The target was a DUF4180 domain-containing protein from Bacteroidales, possibly a single domain of it: MKEKSIISHQADGQTFLEVLSEKQFIGSVQDALDLIGEFFGQYYDGIIIHEHSISPRFFELKTRLAGDILQKFSNYHLRLAIVGDWSKYTSHSLAAFIVESNRGRMVNFATSTEEAVALLSRFK

The starting binder was an antibody Fv: VH: QVQLVQSGAEVKKPGSSVKVSCKASGYTFNFHDIEWVRQAPGQGLEWMGIIYMIAGFADYNQRFKGRVTITADESTSTAYMELSSLRSEDTAVYYCARGGYDGHSDIDLWGQGTLVTVSS VL: DIVMTQTPLSLSVTPGQPASISCRSSQSLVDSEGYTYLHWYLQKPGQSPQLLIYEVSNRLSGVPDRFSGSGSGTDFTLKISRVEAEDVGVYYCMQLSDDDSTFGQGTKLEIK

Co-folded model of the target and the binder:
Amino acid sequence: MKEKSIISHQADGQTFLEVLSEKQFIGSVQDALDLIGEFFGQYYDGIIIHEHSISPRFFELKTRLAGDILQKFSNYHLRLAIVGDWSKYTSHSLAAFIVESNRGRMVNFATSTEEAVALLSRFK
Amino acid sequence: QVQLVQSGAEVKKPGSSVKVSCKASGYTFNFHDIEWVRQAPGQGLEWMGIIYMIAGFADYNQRFKGRVTITADESTSTAYMELSSLRSEDTAVYYCARGGYDGHSDIDLWGQGTLVTVSS
Amino acid sequence: DIVMTQTPLSLSVTPGQPASISCRSSQSLVDSEGYTYLHWYLQKPGQSPQLLIYEVSNRLSGVPDRFSGSGSGTDFTLKISRVEAEDVGVYYCMQLSDDDSTFGQGTKLEIK
């Protein structure tokens, strides 16, 4: 079962785990909890995933999937970055959420893994 | 018991503002978004906007752009809707409503409604 | 904006008879994973609206099984298999989107 591969990134004394997969592996709050728990016993400050790895429902704010998942990351003091193409989304509320999220530390929306690491490492 | 209790009826003059409160009890306030819907006398329901609780961000029906402000105070478990520059056509019952749990986008609980009358 | 159109706008039904309410959207309500964010509400006289059916066909706990929802894409139907006096009120369909949510115009159900 070759579902995921993990790349560790170090920046400014922090560790971020990039989770790569050809298939979506987060479609529910439980899937997010399973991901957080999968690396139990390993130290890390945040997770980097790619847009195709998470359900499109995450990007429809009224489904509350984003809010529910991000609450779980917050509860475990973990940060999340999502690498993808954000220019294709036309929703005004999603666009505003992306802009505000990128000013903060809870979740970041990046266009490359390098950008994701840079955004996540702004805060300790 | 799970409930949303709104502030009482108000009578306002054109050009003024109104702020309606919506106090939540019986559930964890920060886990549910709050939406606002109004109903003019004899008319249907009109969605006004939402506050996304995890994001702390409000979004609005463009029809009300610039006149509606939706906020929340987590310490008192209370949401607020303020409508400015009131007109006679803003006379309506204003409802707050809670979004569903577990990622469903339905509204599953409504406040009792607040009548706002704008008289010229 | 997504326009939601209900038909009929008014229904008068003999107790015990079926009722059917149609709701049509100006564009498909199905997301990329097959979920459809179409809900049905009932507003009884003098009361706040209450949810009956979420996501096309799912009855909320406590809603009688004489209520059923169906449909796909742009065409949706609420059916009441046997109308009772307590079913009187205005029925609304609603769609949800990130930038706007819209209700149908409402269908008033009355008892003959």
């Amino acid at each position: 079962m070759k579902e995921k591969s993990i790349i560790s990134h170090q920046a400014d004394g922090q560790t971020f785990l990039e989770v790569l997969s050809e298939k979506q592996f987060i479609g529910s709050v439980q899937d997010a909890l399973d991901l957080i728990g999968e690396f139990f016993g390993q130290y890390y400050d945040g997770i980097i995933i790619h847009e195709h790895s998470i359900s499109p429902r995450f990007f429809e704010l009224k489904t509350r999937l984003a809010g529910d998942i991000l609450q779980k990351f917050s509860n475990y003091h973990l940060r999340l970055a999502i690498v993808g193409d954000w220019s294709k989304y036309t929703s005004h509320s999603l666009a505003a959420f992306i802009v505000e999220s990128n000013r903060g530390r809870m979740v970041n929306f990046a266009t490359s893994t390098e950008e994701a690491v840079a955004l996540l490492s702004r805060f300790k | 018991q799970v409930q949303l209790v709104q502030s009482g009826a108000e009578v306002k003059k054109p050009g003024s503002s109104v702020k309606v409160s919506c106090k939540a009890s019986g559930y964890t306030f920060n886990f549910h978004d709050i939406e606002w819907v109004r109903q003019a006398p004899g008319q249907g329901l009109e969605w006004m906007g939402i506050i996304y609780m995890i994001a702390g961000f409000a979004d609005y029906n463009q029809r009300f752009k610039g006149r509606v402000t939706i906020t929340a105070d987590e310490s008192t478990s209370t949401a607020y809707m303020e409508l400015s520059s009131l007109r006679s056509e803003d006379t309506a019952v204003y409802y707050c409503a809670r979004g569903g749990y577990d990622g469903h986008s339905d509204i599953d609980l409504w406040g009792q409604g607040t009548l706002v009358t704008v008289s010229s | 904006d997504i326009v939601m159109t209900q038909t009929p706008l008014s229904l008068s039904v003999t107790p015990g008879q079926p009722a059917s309410i149609s709701c049509r959207s100006s564009q498909s309500l199905v997301d990329s994973e097959g979920y459809t964010y179409l809900h049905w509400y009932l507003q009884k006289p003098g009361q706040s609206p209450q949810l009956l059916i979420y996501e096309v066909s799912n009855r909320l706990s406590g809603v009688p099984d004489r209520f059923s929802g169906s449909g796909s894409g742009t065409d949706f139907t609420l059916k009441i298999s046997r109308v009772e006096a307590e079913d009187v009120g205005v029925y609304y369909c609603m769609q949800l989107s990130d930038d706007d949510s819209t209700f149908g115009q409402g269908t008033k159900l009355e008892i003959k």

The site comprised target R57 and E60 to R64, a nonpolar patch around L61, G67, A96 and F97, and the polar stretch S91, H92 and S93. Numbering ran sequentially along each chain, without an antibody scheme, and residues lacking a VH or VL label are the target's. All structures and binding outcomes were computed, not measured.

The first candidate carried VH A55L in CDR-H2, where alanine rested against target F97. Its predicted grip on the target tightened, and it became the parent. Leucine kept F97 and also reached L61 and G67, probably filling nonpolar space that the methyl group had left empty.

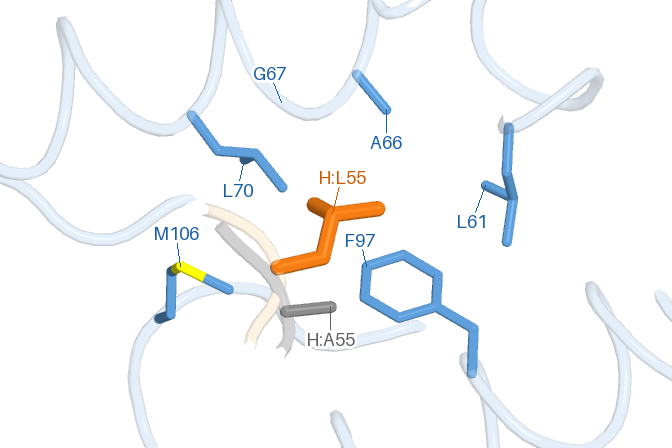
VH A55L near target L61, G67 and F97, with the old side chain gray, the new one orange and target residues blue. Throughout, dashed lines are the polar contacts of just the one model drawn; the text goes by what most predictions agree on, which may be fewer bonds.

The second candidate combined VH D33Q and VH L55F. The CDR-H1 aspartate formed a salt bridge with target R64, and the leucine lay against L61, G67 and F97. When both mutations entered the parent, predicted binding was greatly weakened, and they were dropped. No reliable pose emerged, so a lost charge pair and crowding by the ring remained only possible explanations.

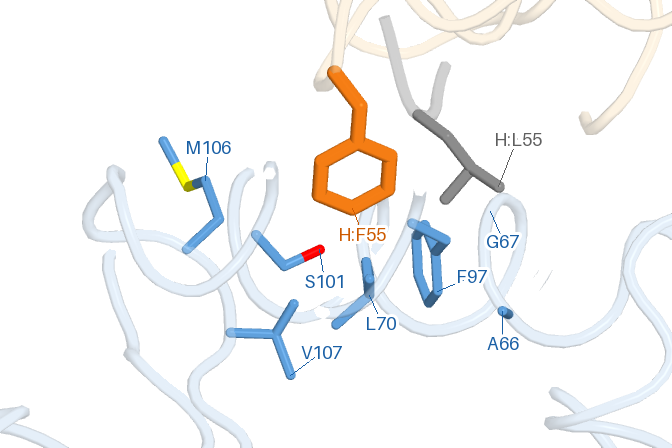
VH L55F near target G67, L70 and F97.

Next came VH Y52N with VL D98L. The CDR-H2 tyrosine leaned on target L61 and K62, while the CDR-L3 aspartate hydrogen-bonded to their backbone and also contacted E60 and S93. With the pair applied, modelled binding was sharply reduced, and the parent stayed. This complex also could not be placed with confidence. Losing either the aromatic packing or the hydrogen bonds could have been responsible.

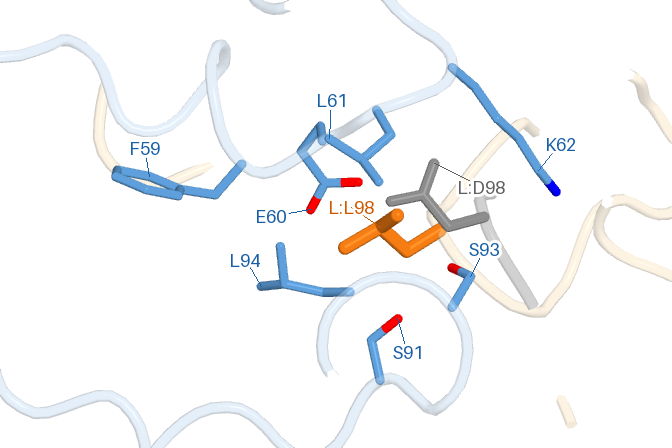
VL D98L near target E60, L61, K62 and S93.

VH H104D and VL D99L replaced a CDR-H3 histidine hydrogen-bonded to target R57 and a CDR-L3 aspartate bonded to S91, S93 and the backbone of H92 and S93. The predicted grip loosened, and neither was kept. VH D104 found no stable partner, and VL L99 made only a backbone hydrogen bond to K62. Leucine's side chain cannot accept hydrogen bonds, which plausibly contributed.

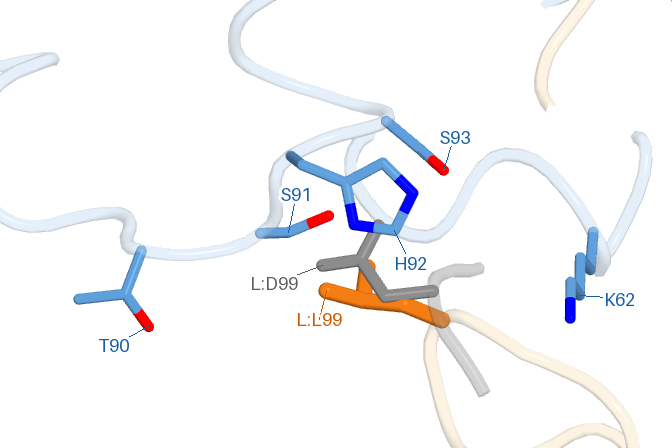
VL D99L near target S91, H92 and S93.

VH I50L altered a CDR-H2 residue that only grazed target K62. When it was introduced, computed binding was essentially unchanged, and the parent was retained. Leucine merely brushed K62 and R64, suggesting that either isomer lay too far away to matter much.

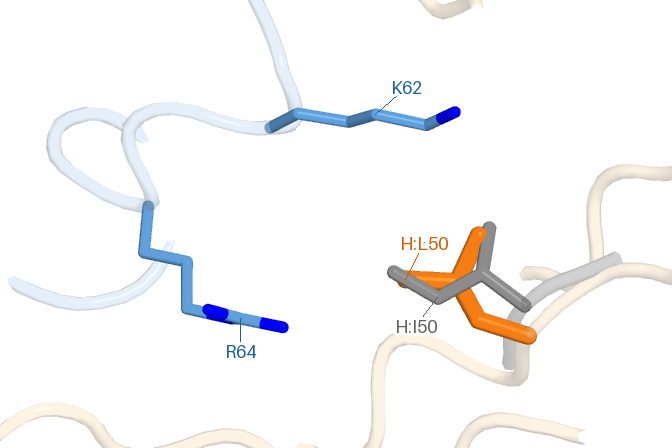
VH I50L near target K62 and R64.

The sixth candidate paired VH F31D with VH H104G. The CDR-H1 phenylalanine hydrogen-bonded through its backbone to target R64, and the histidine bonded to R57. With both applied, predicted binding was enhanced, and this became the parent. VH D31 kept the backbone bond, while VH G104 had no lasting contact. Around R64, VH N30 gained a backbone bond and VH D33 added packing, although VH G100 lost its bond. Extra negative charge near that arginine may have helped, but neither mutation was tested alone.

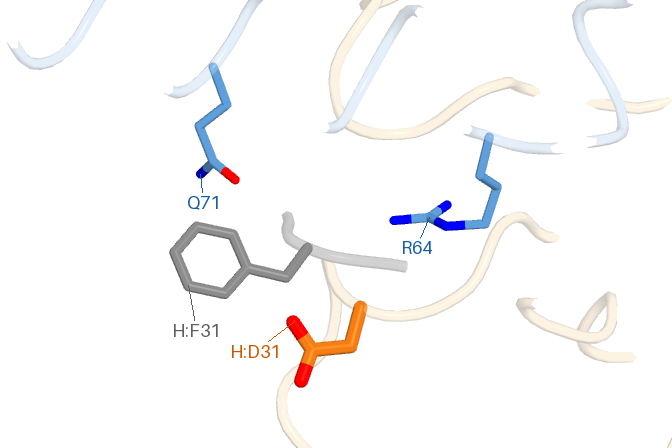
VH F31D near target R64 and Q71.

VH F57M was tried with VL D99S. The CDR-H2 phenylalanine covered target L61, A96 and F97, and the aspartate held S91 through S93. The modelled grip loosened, so the parent stood. Methionine retained only F97, and serine just skimmed K62. VH Q62 and VL D100 also lost contact with H92. Serine was probably too short, and lacked the charge, to sustain that polar network.

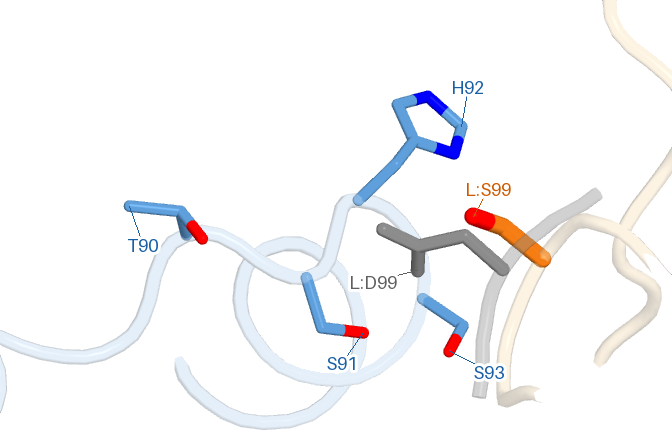
VL D99S near target S91, H92 and S93.

VH F57L changed the same ring over target L61, A96 and F97, alongside VL L96S at a CDR-L3 leucine that scarcely reached K62. When these entered the parent, predicted binding improved, and both were carried forward. VH L57 kept A96 and F97, and VL S96 remained marginal. Leucine apparently sufficed for the patch, but the contacts did not explain the gain.

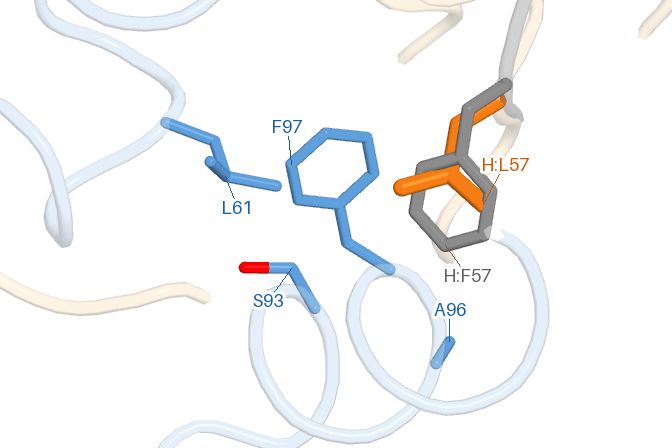
VH F57L near target L61, A96 and F97.

The ninth candidate carried VH H32Y and VH Y52R. The CDR-H1 histidine lightly touched target R64, and the tyrosine sat against L61 and K62. With these applied, computed binding fell steeply, and both were discarded. VH Y32 stayed peripheral. VH R52 hydrogen-bonded to S93 and the L61 backbone, but neither it nor VH W47 packed against K62, and contacts with R64 and A96 were lost elsewhere. A positive charge near K62 and R64 was probably a poor substitute for the ring.

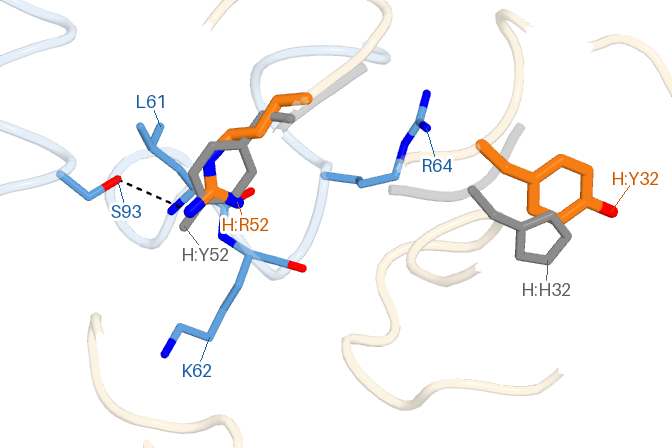
VH Y52R and VH H32Y near target L61, K62, R64 and S93.

VH D59Q and VL D98Y replaced two aspartates. The first, in CDR-H2, hydrogen-bonded to target H92 and lay against H92 and S93, while the second now bonded only through its backbone to K62. The predicted grip slackened, and the parent was kept. VL Y98 preserved that bond, but VH Q59 bonded to S93 instead of H92, which also lost VH Q62 and VL D100. Reduced engagement of H92 was a likely cost.

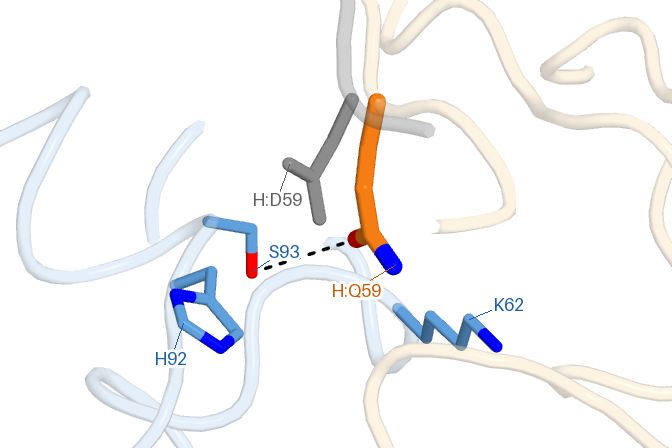
VH D59Q near target H92 and S93.

VL Y37R and VL D99E changed a CDR-L1 tyrosine hydrogen-bonded to target R57 and E60, and the aspartate holding S91 through S93. When they were introduced, modelled binding weakened, and neither was adopted. Glutamate kept the bonds to that stretch, though the backbone bond to K62 and neighboring contacts with H92 disappeared. Arginine only grazed T63. The lost tyrosine bonds, repulsion from R57 or the longer acid could each have contributed.

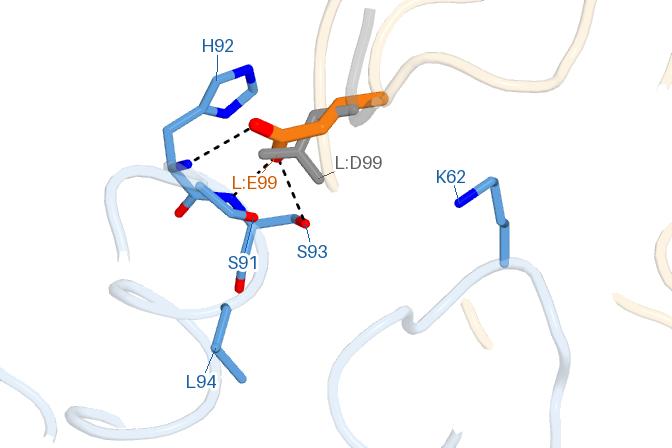
VL D99E near target K62, S91, H92 and S93.

VL E33Y replaced a CDR-L1 glutamate that hydrogen-bonded to target S55 and rested on R57. With it applied, predicted binding was reduced, leaving the parent in place. Tyrosine kept both partners and added Q24 and P56, but VL Y35 came off R57, VH W47 off K62 and VH Q62 off H92. Those losses, with the removal of an acid beside R57, seemingly outweighed the additions.

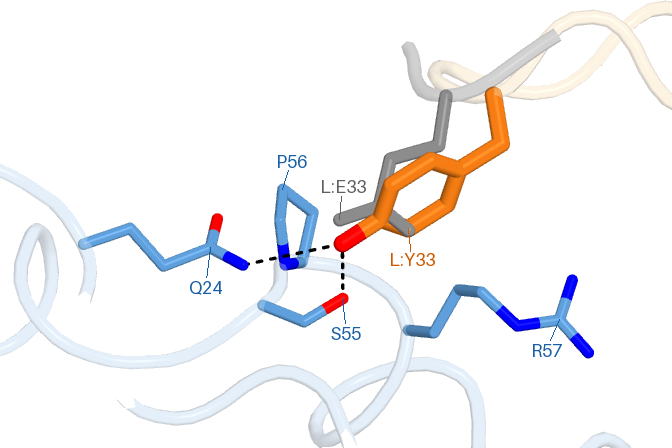
VL E33Y near target Q24, S55, P56 and R57.

VH Y52E and VH S105R exchanged the tyrosine on target L61 and K62 and a CDR-H3 serine at the fringe of K62. The computed grip loosened greatly, and the pair was set aside. VH R105 formed a salt bridge with E60 and touched K62, but VH E52 held only L61, while VH L55 lost L61 and VH L57 lost A96. The ring may have supported the surrounding CDR-H2 packing.

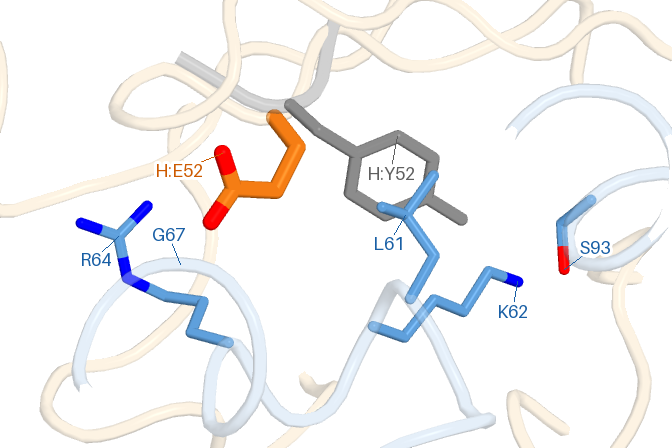
VH Y52E near target L61, K62 and R64.

VH D31E and VH L57F altered the aspartate whose backbone bonded to target R64 and the leucine on A96 and F97. When both were introduced, predicted binding stayed about level, and the parent remained. Phenylalanine regained L61, whereas VH E31 and VH N30 lacked the backbone bonds to R64. The effects may have offset each other, or both may have been small.

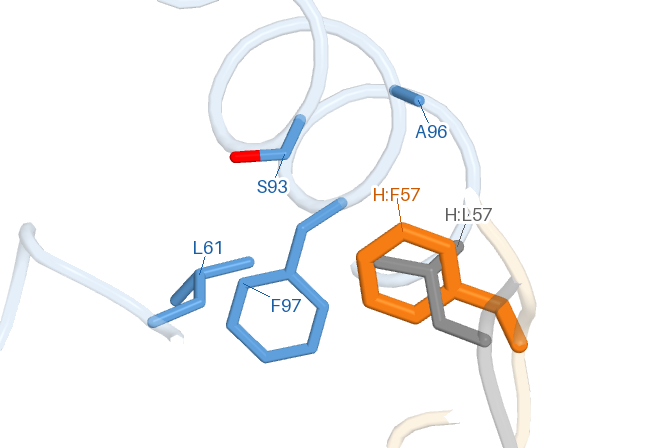
VH L57F near target L61, A96 and F97.

The best design was the eighth candidate, carrying VH F31D, VH A55L, VH F57L, VH H104G and VL L96S. It had a confidently modelled interface and was predicted to bind far better than the start: VH: QVQLVQSGAEVKKPGSSVKVSCKASGYTFNDHDIEWVRQAPGQGLEWMGIIYMILGLADYNQRFKGRVTITADESTSTAYMELSSLRSEDTAVYYCARGGYDGGSDIDLWGQGTLVTVSS VL: DIVMTQTPLSLSVTPGQPASISCRSSQSLVDSEGYTYLHWYLQKPGQSPQLLIYEVSNRLSGVPDRFSGSGSGTDFTLKISRVEAEDVGVYYCMQSSDDDSTFGQGTKLEIK

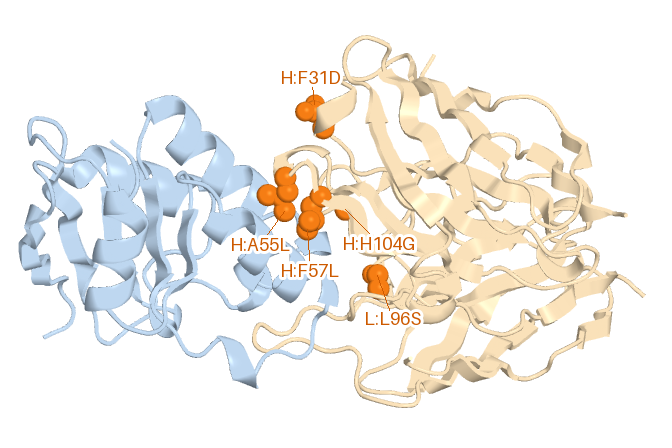
The whole final complex, with the target pale blue, the binder pale orange and side chains that differ from the start as orange spheres.

Overall, the predictions favored a nonpolar CDR-H2 face over target L61, G67, A96 and F97, flanked by acids and hydrogen-bonding groups. Leucine at VH 55 was the only gain isolated by a single mutation, and VH 57 accommodated leucine or phenylalanine. Every candidate lacking VH Y52 fared far worse, although each carried a second mutation.

Around that face, the preferred designs placed VH D31 and VH D33 by target R64, VH D59 and VL D99 at S91 through S93, and VL E33 and VL Y37 beside R57. Mostly on the evidence of paired mutations, the predictions argued against small polar or charged residues at VH 52, phenylalanine at VH 55 and replacing VL D99, even with glutamate. They also disfavored adding new contacts at the expense of established ones.